# Designing a nanobody against CD209 antigen-like protein E

The target is CD209 antigen-like protein E: MSHVRRQQGWVLFQNRFYYISSDTKSWHDSKADCVQKGADLVIINSKEEQVSLRNFLRKFKKRVWIGLTDKETEGVWKWVDGTQLSISFWIPGEPNNFEGKDEDCGEIRYYDQEDSWNDAPCDMQINWICEQAP

The starting nanobody, numbered sequentially along its chain: QVQLVESGGRLVQTGGSLRLSCAASGDTSGLIISGWFRQAPGKEREFVAAILWDDGDSYYADSVAGRFTISRDNAKNTVALQMNSLKPEDTAIYYCAALVEDSSGRFFNYWGQGTQVTVSS

Predicted complex (target, then binder):
Amino acid sequence: MSHVRRQQGWVLFQNRFYYISSDTKSWHDSKADCVQKGADLVIINSKEEQVSLRNFLRKFKKRVWIGLTDKETEGVWKWVDGTQLSISFWIPGEPNNFEGKDEDCGEIRYYDQEDSWNDAPCDMQINWICEQAP
Amino acid sequence: QVQLVESGGRLVQTGGSLRLSCAASGDTSGLIISGWFRQAPGKEREFVAAILWDDGDSYYADSVAGRFTISRDNAKNTVALQMNSLKPEDTAIYYCAALVEDSSGRFFNYWGQGTQVTVSS
């Protein structure tokens, strides 16, 4: 059974409209798609937002890009709005910031846990979440 | 441009029922999803219910599931929230929201001004 009941991928919760992709893209192409829609990759600023998104993703059962990357300075994670990461929900042991990859980007992968973020190569193609600007 | 106008908020007794309505006007051809949020004094605005315009699929916050029903009327571009078994905790300003796609594929959100619901014990 397809999840196309949410036509065009939009859902409303947590005081915002979110787009959940049905396709996969790299982190950069995912960000560009959000921007084309008048949105951007999701920024998670609170435990309440993290829990709500994670609960939704447990039903969706796909890993998704969020608006987090360390591409400008390895090991320094920033949101797509330029702010530096403060509250975080990494799975224990992440981000590992291991060398051998160009840059890493943030994803929600372990959606069965509250601390569910993972770092992944930005070129990997996975689903993504946009959030509409207020 | 779309305008959303809520109506129907008033004072009701615990256990009572109330129906809210949200009328969308303007360029409504791109309506995708509409819904209701509420904000109690001193609290953050919280999600209540949403409905997809294309097929009528709907979903609810856990706190209202089984008591509230969202519905839409495509001919009138209206969304309604039927609220049954009301509790004092349902006291809030209720806001209608909508997401609209324009002809270029961009999405915009719109919010109404709110309607007050007060549930007395």
């Amino acid at each position: 059974m397809s999840h196309v009941r949410r036509q065009q991928g939009w859902v409303l919760f947590q005081n915002r409209f979110y787009y959940i992709s049905s396709d996969t893209k790299s982190w950069h192409d995912s960000k560009a798609d959000c921007v084309q829609k008048g949105a951007d990759l999701v920024i998670i600023n609170s435990k309440e937002e993290q829990v709500s998104l994670r609960n939704f993703l447990r039903k969706f059962k796909k890993r998704v890009w969020i608006g987090l990357t360390d591409k400008e300075t390895e090991g320094v994670w920033k949101w797509v709005d330029g702010t530096q990461l403060s509250i975080s929900f990494w799975i224990p042991g992440e981000p590992n910031n291991f060398e051998g990859k160009d840059e890493d980007c943030g994803e929600i992968r372990y959606y069965d846990q509250e601390d569910s973020w993972n770092d992944a190569p930005c070129d990997m193609q996975i689903n993504w979440i946009c959030e509409q600007a207020p | 441009q779309v305008q959303l106008v809520e109506s129907g908020g008033r004072l009701v007794q615990t256990g009572g029922s109330l129906r809210l309505s949200c009328a969308a006007s303007g360029d409504t051809s791109g309506l995708i999803i509409s819904g209701w949020f509420r904000q109690a004094p001193g609290k953050e605005r919280e999600f209540v219910a949403a409905i997809l315009w294309d097929d009528g699929d709907s979903y609810y916050a856990d706190s209202v599931a089984g008591r509230f029903t969202i519905s839409r009327d495509n001919a009138k571009n209206t969304v309604a929230l039927q609220m049954n078994s009301l509790k004092p905790e349902d006291t809030a300003i209720y806001y209608c929201a909508a997401l609209v796609e324009d002809s270029s594929g961009r999405f915009f959100n719109y919010w109404g001004q709110g309607t007050q619901v007060t549930v007395s014990s």

All structures and outcomes here are computed predictions, and experiments might show something different.

## 1. D57P and Y59F

Do D57P and Y59F, both in the binder's CDR2, make predicted binding stronger or weaker? Much weaker, with no reliable pose. Asp57 originally rests against target Arg5, and Tyr59 hydrogen-bonds to the backbone of target Leu12. Proline stiffens the chain and phenylalanine lacks the bonding hydroxyl, so either could be responsible.

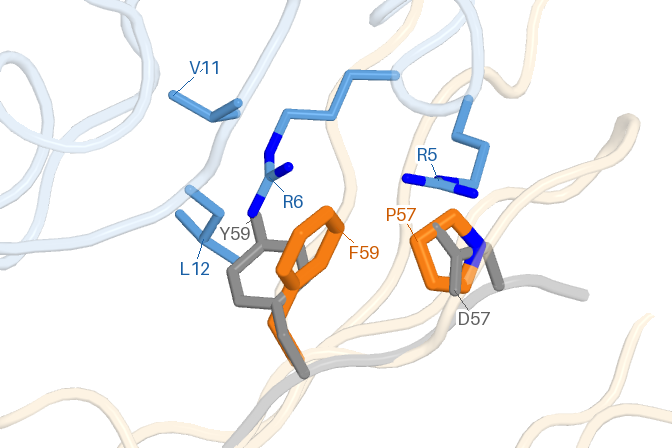
Y59F and D57P overlaid on the earlier pose near target Arg5 and Leu12, with old side chains gray, new ones orange and target residues blue. Dashes in these pictures mark polar contacts in a single prediction; the text goes by what most predictions agree on, which may be fewer bonds.

## 2. R106T

Could R106T, in CDR3, tighten the modelled hold? No, it becomes far looser, with no dependable placement. Arg106 only grazes the target from Val35 to Gly38, so its contacts don't explain such a large loss.

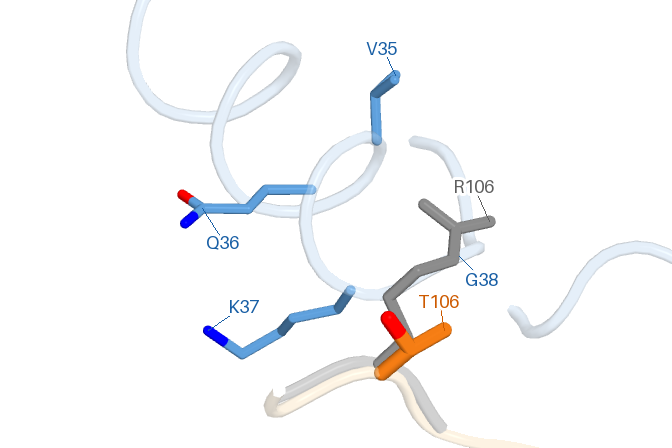
R106T beside target Val35, Gln36, Lys37 and Gly38.

## 3. D57P and A97V

True or false: D57P with A97V is predicted to favor binding. False; the pair disfavors it and leaves the pose uncertain. Ala97, at the base of CDR3, sits against target Phe17, where valine may be too bulky. However, the proline from the first mutant could also be the cause.

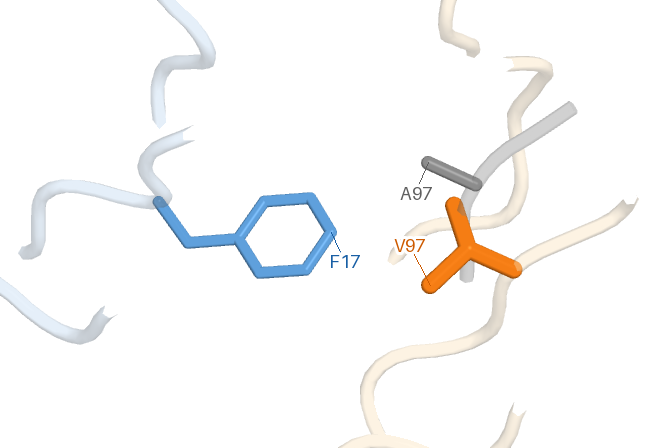
A97V next to target Phe17.

## 4. L52N and F107Y

Would L52N with F107Y give a stronger or weaker binder in the model? Stronger, and this becomes the best design so far. In CDR2, Asn52 lies against target Arg6, as leucine did. In CDR3, Tyr107 preserves phenylalanine's packing against target Trp10 and Lys37, and its backbone still bonds to Lys37 and Gln132.

The new hydrogen bonds appear elsewhere, from binder Arg106 to the target's Val35 backbone and from binder Asn109 to target Gln132. CDR3 may be better seated, though neither change can take sole credit.

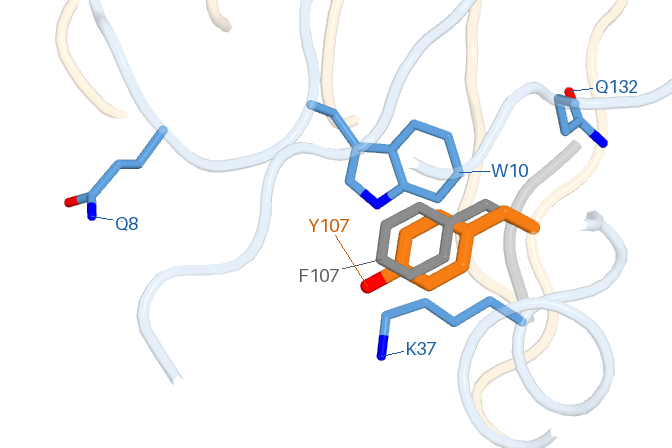
F107Y among target Trp10, Lys37 and Gln132.

## 5. L99V and F108S

Might L99V and F108S, both in CDR3, firm up the predicted grip? No, it loosens greatly. Leu99 touches target Trp10, Phe17 and Gln132, whereas the shorter valine reaches only the first two. Position 108 just brushes Gln132 either way.

The pose shifts, gaining a salt bridge from binder Asp57 to target Lys59 but losing both newly acquired hydrogen bonds. The smaller side chains may support the loop less well.

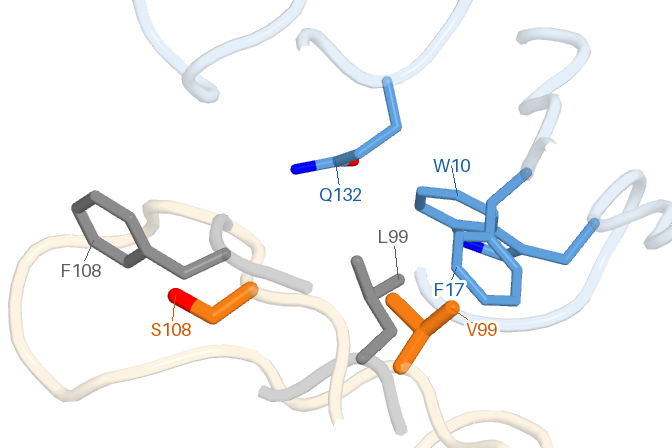
L99V and F108S near target Trp10, Phe17 and Gln132.

## 6. Y107K and F108L

True or false: Y107K with F108L should improve computed binding. False; it suffers badly, and no convincing pose emerges. Lysine replaces a ring packed against target Trp10 and would bring positive charge near target Lys37. That is a plausible cause, although the mutant also loses the ring at binder position 108.

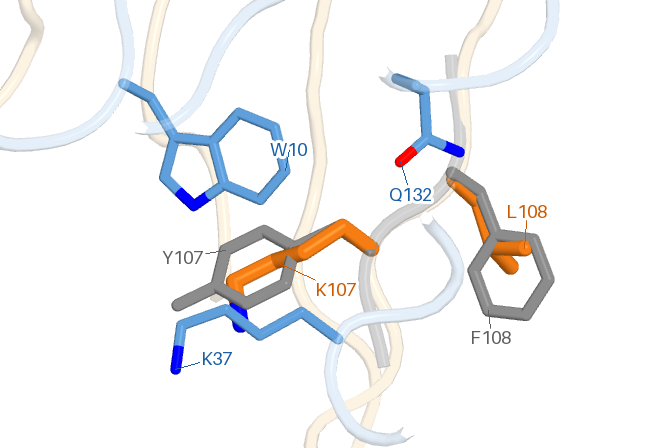
Y107K and F108L near target Trp10, Lys37 and Gln132.

## 7. L99E and Y107W

With L99E and Y107W, is the modelled binder stronger or weaker? Far weaker, with its placement unresolved. Glutamate would put a charge where leucine meets the hydrophobic rings of target Trp10 and Phe17. Tryptophan keeps position 107 aromatic but may not fit, and the two effects can't be separated.

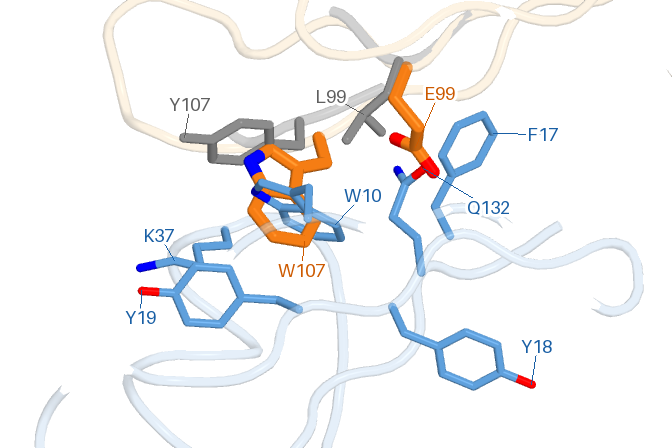
Y107W and L99E overlaid on the earlier pose, near target Trp10, Phe17 and Lys37.

## 8. L99I and Y107D

Could L99I and Y107D secure a tighter predicted hold? No, a much looser one, again without a trustworthy pose. Isoleucine stays hydrophobic but branches closer to the backbone. Aspartate might seem a good partner for target Lys37, yet it gives up the broad surface that tyrosine lays against target Trp10.

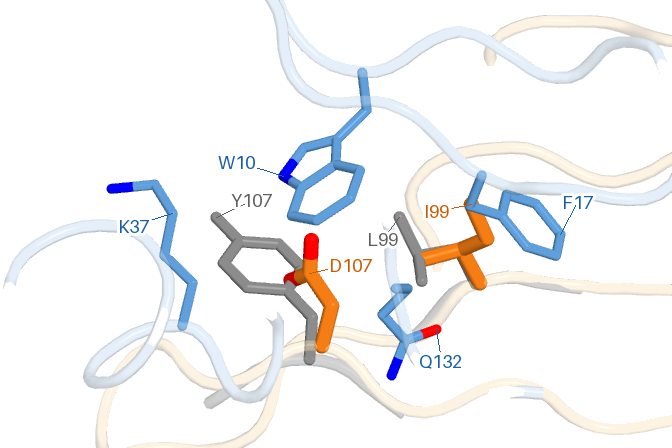
Y107D and L99I near target Trp10, Phe17 and Lys37.

## 9. D54K and Y107M

True or false: the model favors D54K with Y107M over the best design so far. False; predicted binding weakens. Asp54 in CDR2 forms a salt bridge with target Arg6, while the positively charged lysine finds no lasting contact.

Met107 keeps the backbone hydrogen bonds and packs against target Trp10 and Gln132, but no longer against Lys37. Binder Arg106 also loses its bond to target Val35, so both loops give something up.

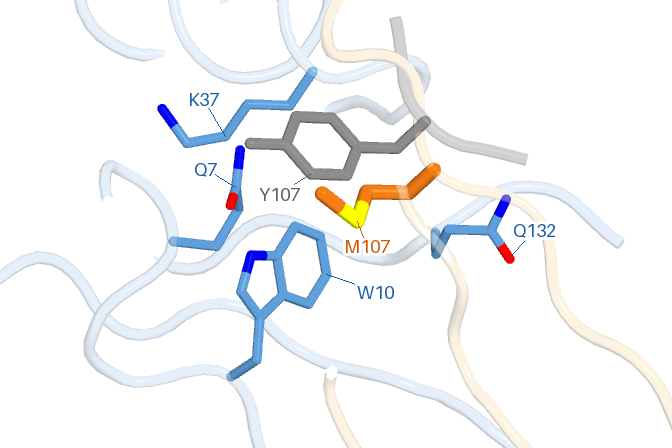
Y107M among target Trp10, Lys37 and Gln132.

## 10. G35A and N52A

Do G35A and N52A strengthen or weaken computed binding? They weaken it. Position 35 in CDR1 only skims target Leu12 before and after, while Ala52 loses asparagine's contact with target Arg6. Binder Ile33 and Ala50 also come away from target Leu12, and binder Phe47 from target Phe13, suggesting that the hydrophobic patch closes less snugly.

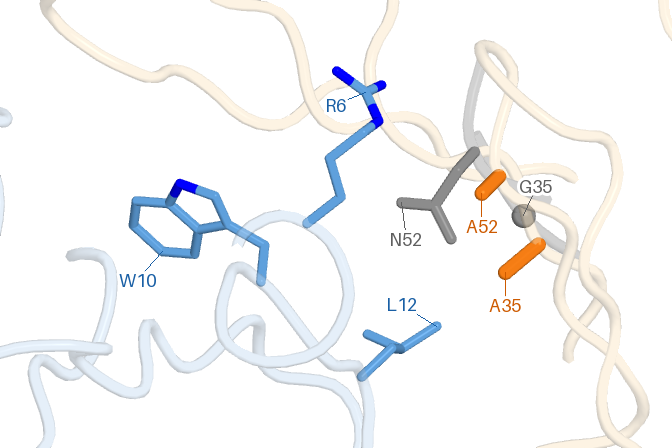
N52A and G35A near target Arg6, Trp10 and Leu12.

## 11. D57N and Y107Q

Would D57N and Y107Q tighten the expected grip? No, it slackens sharply and the pose becomes unreliable. Asparagine removes a negative charge lying loosely beside target Arg5 and Arg6. Glutamine trades the ring against target Trp10 for a flexible, polar side chain, which probably packs less well.

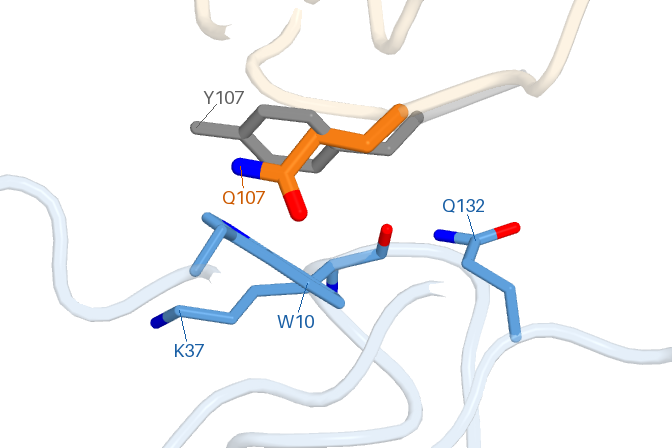
Y107Q beside target Trp10, Lys37 and Gln132.

## 12. N52E and N109W

True or false: N52E with N109W would help binding in the model. False; it hurts greatly, leaving no credible pose. Asn109 in CDR3 packs against target Phe17 and hydrogen-bonds to target Gln132 and the Ala133 backbone. Bulky tryptophan is unlikely to reproduce that network, and any attraction between binder Glu52 and target Arg6 fails to rescue the pair.

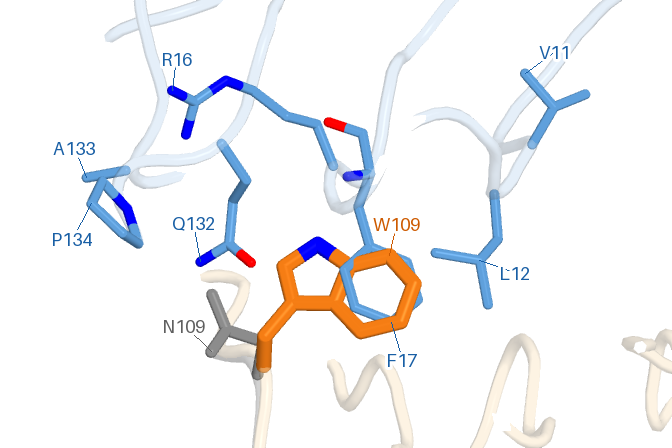
N109W overlaid on the earlier pose, near target Phe17, Gln132 and Ala133.

## 13. S58P and Y59G

Is predicted binding stronger or weaker with S58P and Y59G in CDR2? Much weaker. Ser58 has only a glancing contact with target His3, but Tyr59 both packs against target Leu12 and bonds to its backbone. Neither replacement keeps a steady contact. Losing tyrosine is the likelier cause, though proline may also distort the backbone.

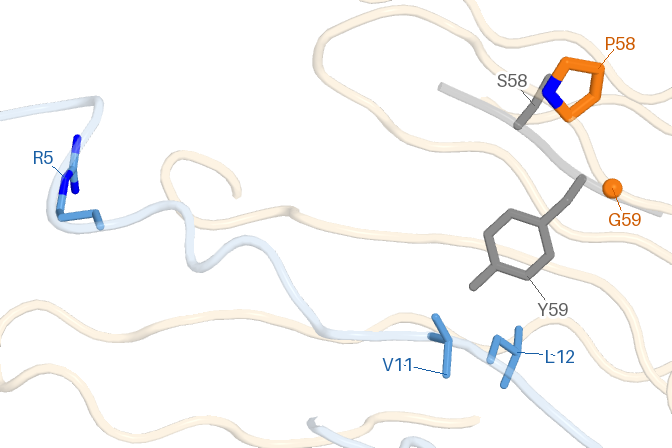
Y59G and S58P near target Arg5, Val11 and Leu12.

## 14. I32V and F108Y

Could I32V in CDR1 and F108Y in CDR3 give a tighter modelled hold? Yes, and both carry forward into the new best design so far. Val32 gives up isoleucine's faint contact with target Trp10, and Tyr108 grazes target Gln132 just as phenylalanine did. These contacts don't explain the gain.

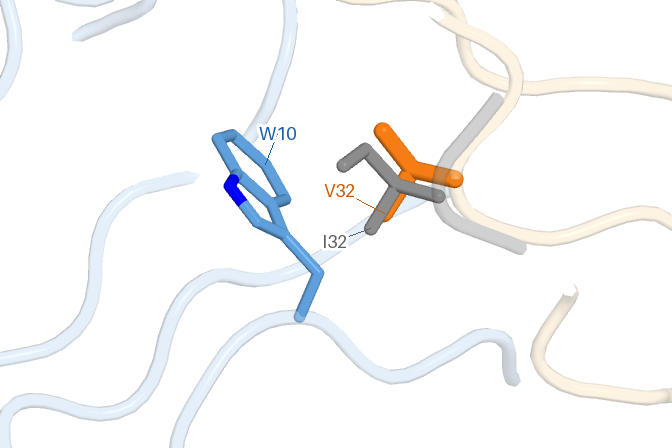
I32V near target Trp10.

## 15. Y59V

True or false: Y59V alone is expected to favor binding. False; it strongly disfavors it. Valine cannot make tyrosine's hydrogen bond to the target's Leu12 backbone, and the pose shifts. Binder Arg45 gains a bond to target Asn15, but binder Ile33 leaves target Val11, and both Asn52 and Asp55 of the binder lose target Arg6. This single change suggests that Tyr59 anchors CDR2.

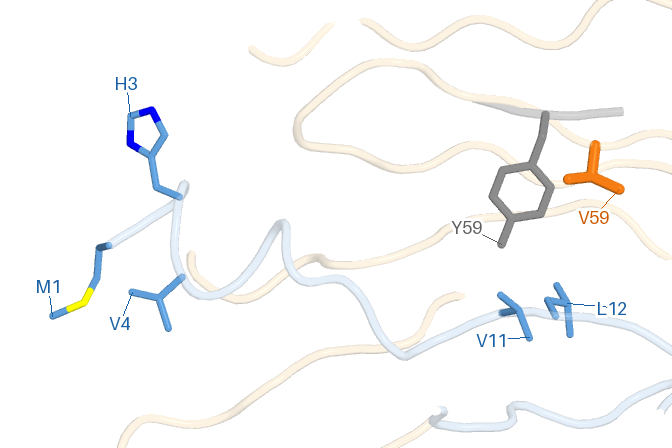
Y59V near target Val4, Val11 and Leu12.

## 16. N52Y

Does N52Y make a stronger or weaker binder in the prediction? Stronger, and the change is kept. Tyr52 still packs against target Arg6 and adds a hydrogen bond to the backbone of target Trp10. Its longer side chain apparently reaches a partner that asparagine does not.

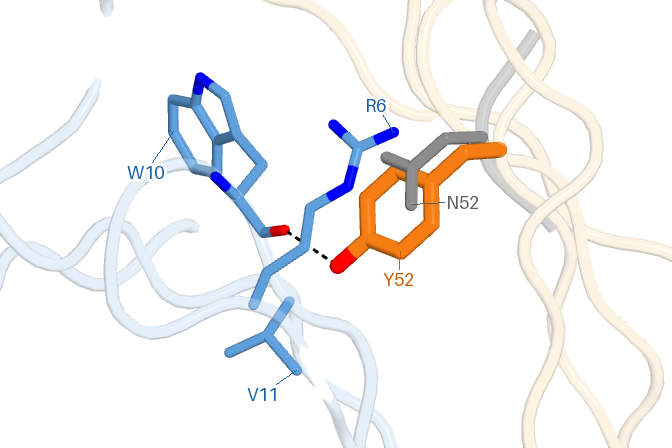
N52Y beside target Arg6, Trp10 and Val11.

## What this target wants

The best design overall combines I32V, L52Y (by way of asparagine), F107Y and F108Y. It has a confidently modelled interface and far better predicted binding than the start.

Its sequence is: QVQLVESGGRLVQTGGSLRLSCAASGDTSGLVISGWFRQAPGKEREFVAAIYWDDGDSYYADSVAGRFTISRDNAKNTVALQMNSLKPEDTAIYYCAALVEDSSGRYYNYWGQGTQVTVSS

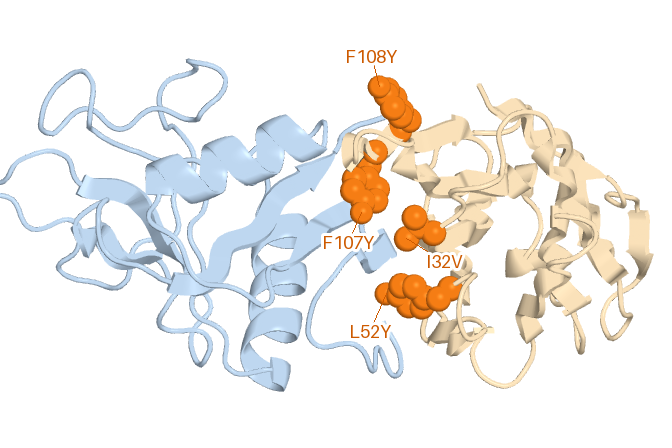
The final complex, with the target pale blue, the binder pale orange and side chains that differ from the start as orange spheres.

The predictions favor hydrophobic cover for the target's exposed strands. Binder Ile33, Phe37, Phe47 and Ala50 surround target Leu12, while binder Leu99 meets target Trp10 and Phe17. In CDR2, they favor tyrosines at 52 and 59, which combine packing with hydrogen bonds to the target backbone. Nearby, binder Asp54 and Asp55 pair with target Arg6, and binder Asp57 with target Arg5.

In CDR3, the model prefers Arg106 beside the target helix, tyrosine or phenylalanine at 107 against target Trp10 and Lys37, and a compact, hydrogen-bonding Asn109 by target Gln132.

The clearest things to avoid are Y59V and R106T, each very costly alone in the predictions. Proline at 57 or 58, lysine at 54, replacements for Leu99 or Asn109, and other residues tried at 107 also fare poorly, but only in pairs, so those warnings are less certain.